The target is shikimate kinase from Planctomycetota: MVITLIGYRGCGKTSVARLLAERLGWDWIDADVVIEQNAGQSIKEIFDTEGEPGFRQRERETIHQLLQQDQLILASGGGAILNEQTRTDMQASGPVVWLNAPAETLAERIEADALSQSQRPSLTGKSISAEVAEVLEQREPLYRETATVIIDAAASSPEQIARKIEQVITEQQQHKHSEQDKGNLS

The starting design is a 66-residue minibinder: QYLDTSGLSPAARTKYINLLDFAMERYDRLVPEDGAKLSPEELYEQMFKIAKKYQQELLEIIKADQ

Predicted complex (target, then binder):
């Protein structure tokens, strides 16, 4: 079983993945790390030589490979769910946990770091909040469709989020066990 | 520098949003959650290169749809 974390940037996927893996006694991985390992290049180099299409193809192949693992927490990139087959593979491999937060909350977290406060050029001439909102509006239906578990990431620490995920998944496994036992007896 | 997306076709909007999201992911990778940080000057230079490239590409998507 692979538990996949999905969500937009600023939602805390990497921190939550590490903490959840620790609680479960599982391994965790950031898909970006494996993308770089498989390519023998940094993601910056992949983009510079292959562009967005090349990166997305490598992301799809890498996530497909990782979803064959067992006892793994996978932190996926925010755009990984753009690929329909990837969404299907995630759902088939185990729980898909959406770390959900409002665009304003995500933008505030992005703006709070030193990179965003004084030196971040706008990509569109709009505010960071407006840029996040535009992307999230199109991504949210895909996150919602793909997710089997939705977690409010707006007001909770990564530790609290990891604890909540563990609780929800444990309850789902206990319920699934009980249904299988009842089905077998019937 | 304001990019007006109000008139984009659904296909062009998807291409625009995917590219915008990808550009924002590149910013994110300049400051990894638990990795070493670039100097303020290096961060500015890298962000400026990213912004210049993607602002132009996003504009081309809009122009091609018109």
């Amino acid at each position: 079983m692979v538990i996949t974390l999905i969500g937009y940037r600023g939602c805390g996927k990497t921190s939550v993945a590490r903490l959840l893996a620790e609680r479960l006694g599982w391994d965790w991985i950031d898909a970006d790390v494996v993308i770089e390992q498989n390519a023998g290049q940094s993601i910056k180099e992949i983009f510079d030589t292959e562009g967005e299409p090349g990166f997305r193809q490598r992301e799809r192949e890498t996530i497909h490979q990782l979803l064959q693992q067992d006892q793994l927490i996978l932190a996926s990139g925010g755009g990984a769910i753009l690929n329909e087959q990837t969404r299907t593979d995630m759902q088939a491999s185990g729980p898909v946990v959406w770390l959900n937060a409002p665009a304003e909350t995500l933008a505030e977290r992005i703006e709070a770091d030193a990179l965003s406060q004084s030196q971040r050029p706008s990509l569109t001439g709009k505010s960071i909040s407006a840029e996040v909102a535009e992307v999230l509006e199109q991504r949210e239906p895909l996150y919602r469709e793909t997710a089997t578990v939705i977690i409010d990431a707006a007001a909770s620490s990564p530790e609290q989020i990891a604890r909540k995920i563990e609780q929800v998944i444990t309850e789902q496994q206990q319920h699934k066990h009980s249904e299988q036992d009842k089905g077998n007896l019937s | 520098q304001y990019l007006d997306t109000s008139g984009l076709s659904p296909a062009a909007r998807t291409k625009y949003i995917n590219l915008l999201d990808f550009a924002m992911e590149r910013y994110d990778r300049l400051v990894p959650e638990d990795g070493a940080k670039l100097s303020p000057e290096e961060l500015y230079e890298q962000m400026f290169k990213i912004a210049k490239k993607y602002q132009q590409e996003l504009l081309e998507i809009i122009k091609a749809d018109q």

The binder's first helix lies across a site that includes the target's Arg9, Phe47, Glu131, Val135 and Arg139, while its second helix meets the target loop around Pro121 and Leu123. All structures and changes in binding here are computed, not measured. Each variant is compared with the parent sequence, the best design so far.

## Aromatics on the first helix

What happens with Y2Q near the N-terminus, plus I17W and E25Y in helix 1? The variant is expected to be a weaker binder. Trp17 loses isoleucine's contact with target Val135. Tyr25 trades a salt bridge to target Arg56 for a hydrogen bond to Asp32 and packing against Ile43 and Phe47. No single substitution can be blamed.

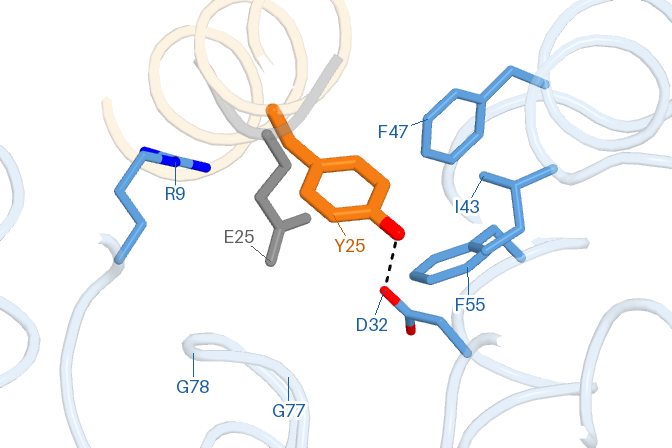
E25Y near target Asp32, Ile43 and Phe47, with the old side chain gray, the new one orange and target residues blue. Here and below, any dashes link polar atoms that lie close in one sampled model; the description keeps to bonds found in a majority of the models.

## Shorter side chains

How do M24L and D28S fare in helix 1? Predicted binding stays about level. Leu24 remains hydrophobic, keeping target Glu131 and exchanging Val132 for Leu123. Ser28 gives up the salt bridge to target Arg9, but binder Glu25 forms one, perhaps compensating.

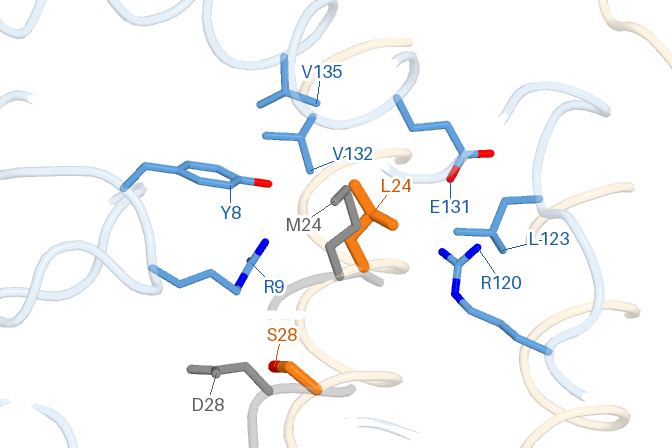
M24L and D28S near target Arg9, Leu123 and Glu131.

## A glutamine in each helix

What about E25Q with F48Q? The pair is expected to help and is carried forward. Neutral Gln25 drops the salt bridge to target Arg56 and rests against Arg9 and Phe47. Binder residue 48 only grazes target Pro121 either way, so position 25 is the likelier cause, though untested alone.

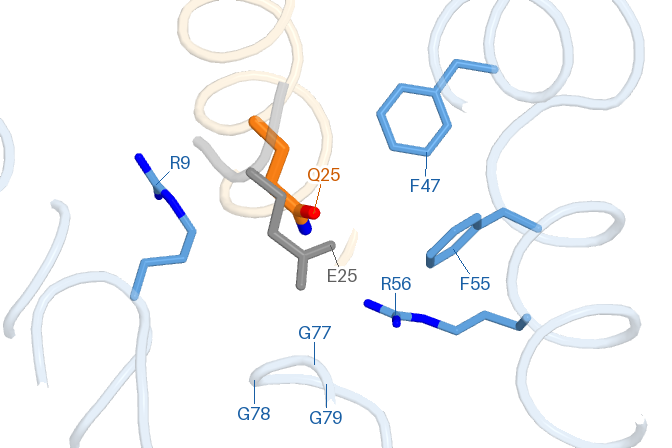
E25Q near target Arg9, Phe47 and Arg56.

## Neighbors in helix 1

Do A23M and M24K improve on this new parent sequence? They are expected to hurt badly. Met23 touches target Leu123 as alanine did, while Lys24 leaves Leu123 and pairs with Glu131. A salt bridge may be poor compensation for placing charge on a largely hydrophobic patch.

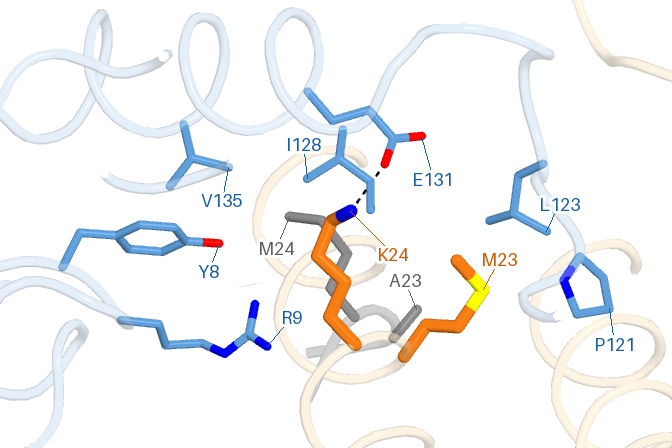
A23M and M24K near target Leu123 and Glu131.

## Aliphatic replacements

What follows from Y27L and R29M, late in helix 1? Little change in binding is expected. Leu27 keeps target Leu123 but loses Arg120 and Pro121, including a hydrogen bond to the proline's backbone. Met29 cannot pair with target Asp32, yet retains Ile43 and Phe47 and adds Lys44, possibly offsetting the losses.

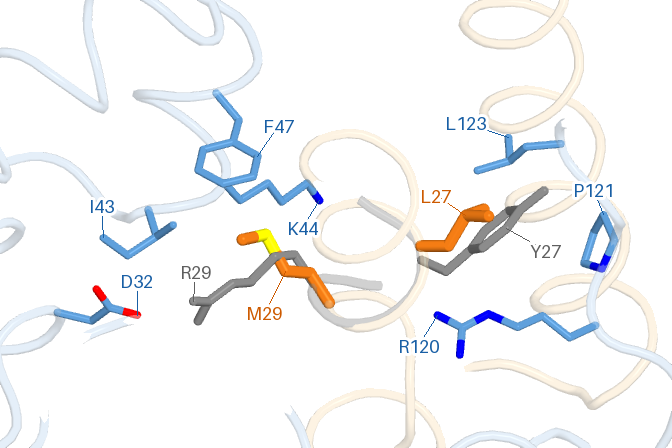
Y27L and R29M near target Asp32, Phe47, Pro121 and Leu123.

## Facing the target loop

How does the design respond to L3Y, A23S and L58F? Binding is predicted to be much the same. Tyr3 loses the backbone hydrogen bond to target Thr124, and Phe58 leaves Leu123, which Ser23 still touches. Binder Arg13 and Tyr16 gain polar contacts with target Glu134, which may balance this.

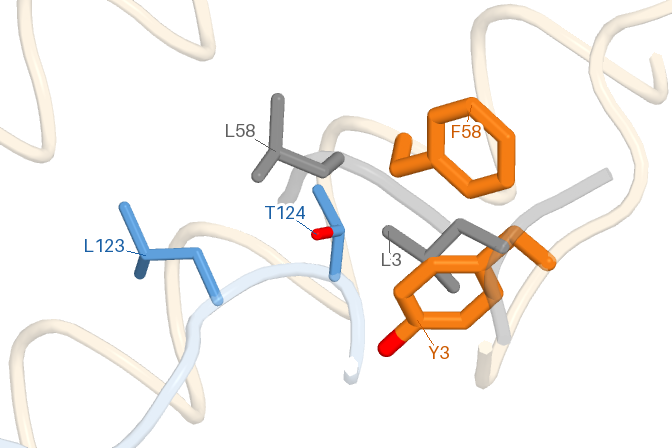
L3Y and L58F near target Leu123 and Thr124.

## Exchanging leucines

What if L58F, in helix 2, comes with L20M, in helix 1? Weaker binding is expected. Phe58 now maintains contact with target Leu123, but Met20 loses both Leu123 and Val135. Branched leucine may fill that hydrophobic space better.

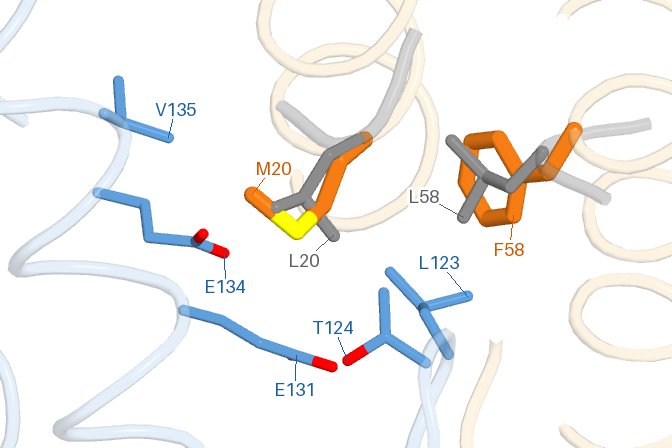
L20M and L58F near target Leu123, Thr124 and Val135.

## Neutral polar groups

Where do D21S and M24Q, mid-helix 1, lead? To a much weaker predicted binder. Asp21 hydrogen-bonds to target Tyr8 and forms a salt bridge with Arg139; serine offers Arg139 only a hydrogen bond. Gln24 bonds to target Tyr8 but abandons Leu123 and Glu131. Lost charge pairing and lost packing could both contribute.

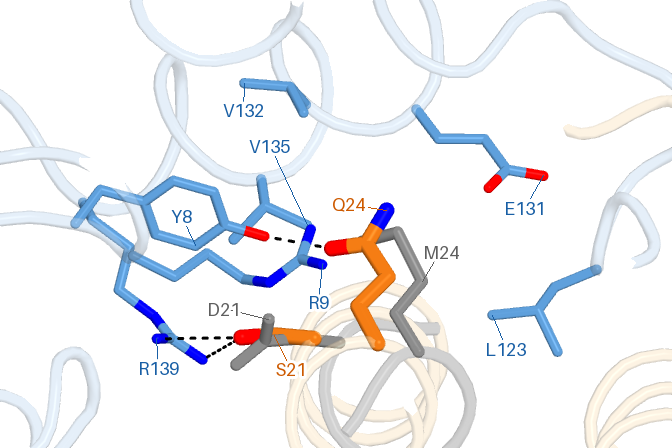
D21S and M24Q near target Tyr8, Leu123, Glu131 and Arg139.

## Rearranged charges

What do R13A, A23K and R29E do along helix 1? They are expected to hurt greatly, and the binder shifts position. Ala13 makes no lasting contact, and Lys23 leaves target Leu123 for Glu131. Glu29 loses target Asp32, Ile43 and Phe47, plausibly because Asp32 now repels it.

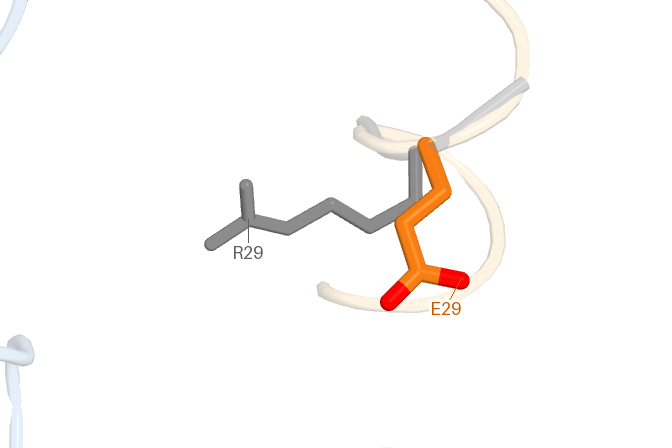
R29E, with the old binder overlaid on the new pose and no target residue close enough to draw.

## Larger rings

Does Y27W in helix 1 help when joined by L43F in helix 2? The combination is expected to hurt. Trp27 preserves the packing on target Arg120, Pro121 and Leu123, but its hydrogen bond is to Ser116 instead of Pro121. Phe43 moves from target Leu115 to Ser116. The extra bulk may fit this loop less well.

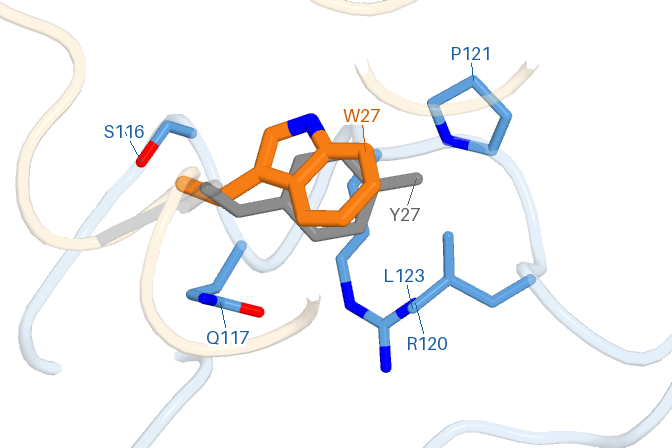
Y27W near target Ser116, Arg120, Pro121 and Leu123.

## A hydroxyl and a longer acid

How about A23S with D28E, both in helix 1? This variant is expected to be a stronger binder and becomes the parent sequence. Ser23 stays on target Leu123. Glu28 loses the salt bridge to target Arg120 but keeps the one to Arg9, and its longer chain reaches Ile110. That added packing may explain the gain.

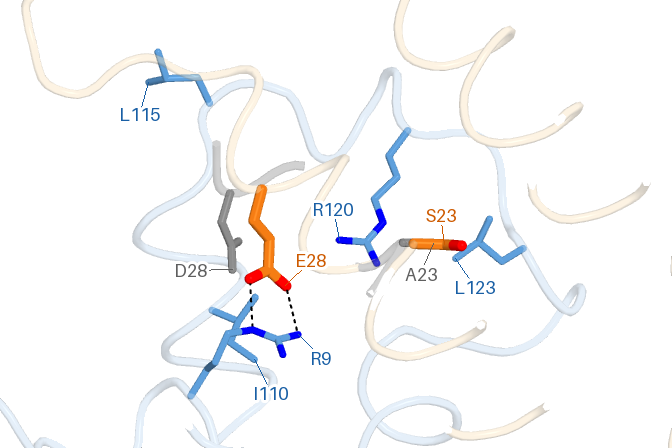
A23S and D28E near target Arg9, Ile110 and Leu123.

## A ring beside an acid

What comes of M24F and Q25E, adjacent in helix 1? They are expected to weaken binding. Phe24 swaps target Glu131 for Arg9, Ile128 and Val132. Glu25 forms a salt bridge with target Arg9 but sits near negatively charged Asp32, a possible reason to prefer glutamine here.

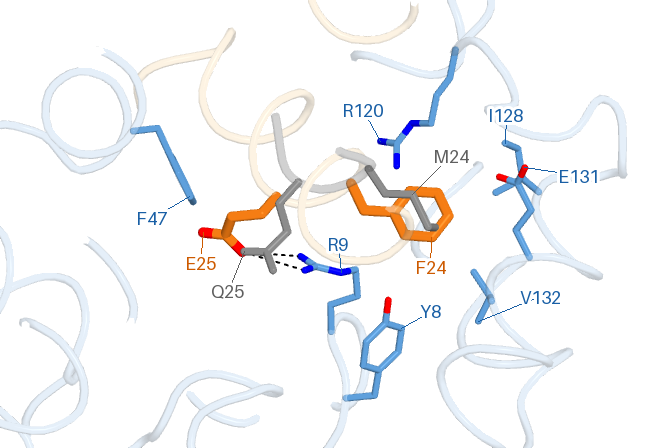
M24F and Q25E near target Arg9, Phe47, Ile128 and Val132.

## Amides for charges

Can helix 1 accommodate R13Q and D21N? The variant is expected to be a far weaker binder, and the model cannot place it reliably. In the parent sequence, Arg13 pairs with target Glu134, and Asp21 with target Arg9 and Arg139. Neutral amides cannot form these salt bridges, a plausible cause.

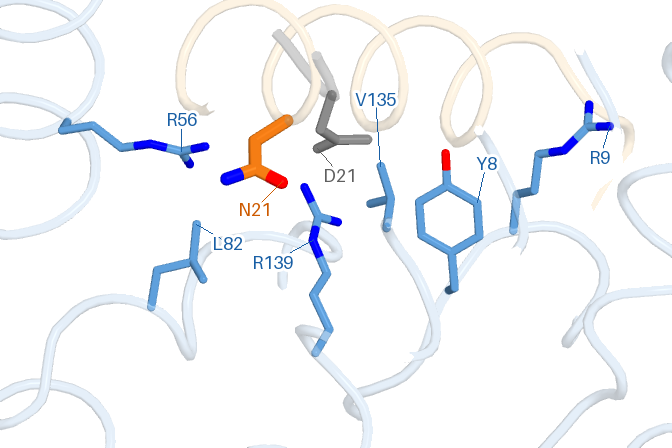
D21N near target Tyr8, Arg9 and Arg139.

## Along the first helix

What is the effect of Y16V, L19Y and R26K? A large loss of binding is predicted, with no dependable placement. In the parent sequence, Tyr16 hydrogen-bonds to target Glu134, which valine's side chain cannot do. Leu19 only brushes target Glu52, and Arg26 engages Phe47 and Asp48. The cause remains unresolved.

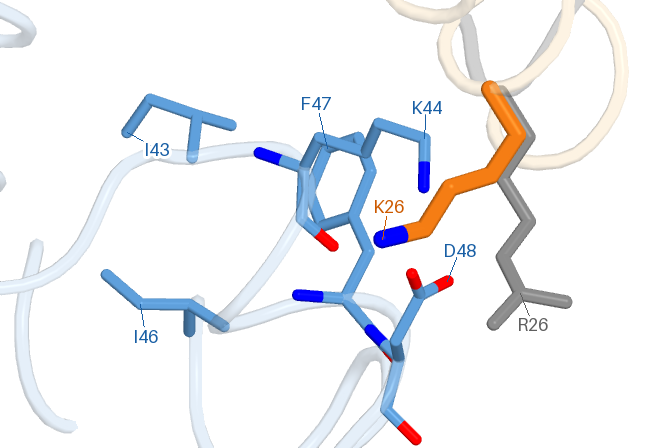
R26K near target Phe47 and Asp48, with the variant overlaid on the earlier design's pose.

## Leucines and an asparagine

How does helix 1 take R13L, F22L and S23N? These substitutions are expected to hurt severely. Leu13 forfeits the salt bridge to target Glu134. Leu22 keeps target Phe47 but loses the Gly51 and Glu52 contacts of the broader ring, and Asn23 leaves Leu123. Any of these losses could matter.

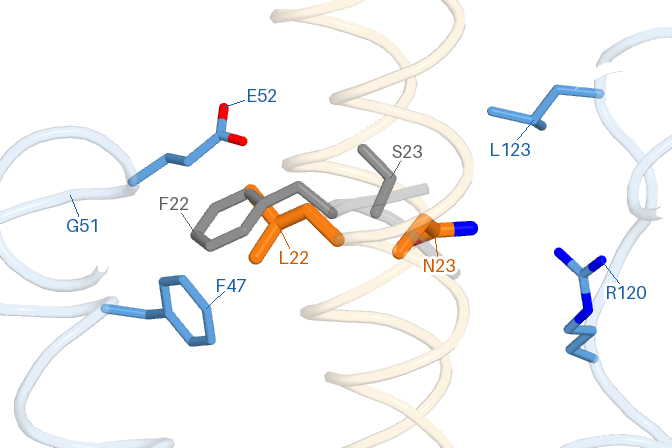
F22L and S23N near target Phe47, Gly51, Glu52 and Leu123.

## Along the second helix

What do Y44N, A51L and K53E bring? They are expected to help and are kept. Leu51 settles against target Pro121 and Leu123, which alanine scarcely reached. Asn44 loses a faint contact with target Gln119, and binder residue 53 has no steady contact either way. Better hydrophobic filling at 51 is the likeliest explanation.

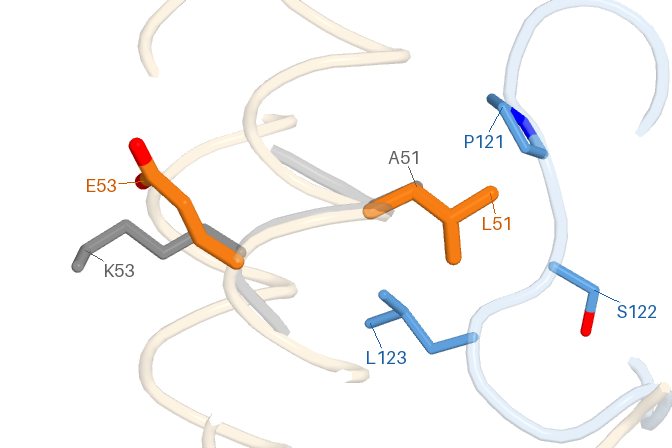
A51L and K53E near target Pro121, Ser122 and Leu123.

## What the target wants

The best design carries A23S, E25Q, D28E, Y44N, F48Q, A51L and K53E. It has a confidently modelled interface and is expected to be a much stronger binder than the start.

Its sequence is: QYLDTSGLSPAARTKYINLLDFSMQRYERLVPEDGAKLSPEELNEQMQKILKEYQQELLEIIKADQ

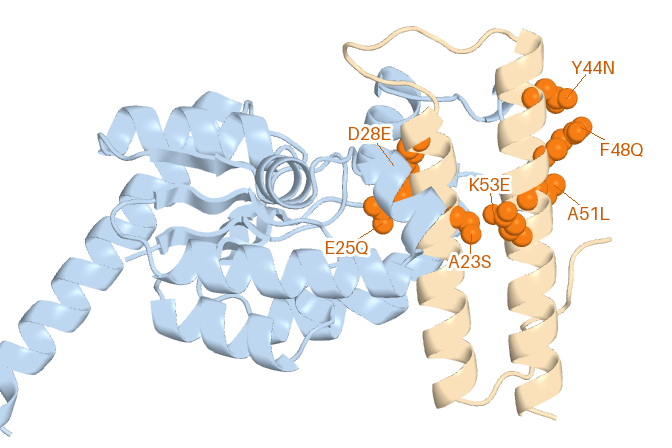
The final complex, with the target pale blue, the binder pale orange and side chains that differ from the start as orange spheres.

Because substitutions came in groups, preferences at single positions are inferences. The predictions favor charge pairing along helix 1: binder Asp21 with target Arg9 and Arg139, Glu28 with Arg9, and Arg13 with Glu134. Near target Phe47, they favor binder Phe22, Arg26 and a neutral Gln25. Around target Leu123, they favor hydrophobic binder residues (Leu20, methionine or leucine at 24, and Leu51), with small alanine or serine at 23.

The predictions argue against removing the charge at binder position 13 or 21, enlarging 23 beyond serine, putting polar or aromatic side chains at 24, or placing acids at 25 or 29, near target Asp32.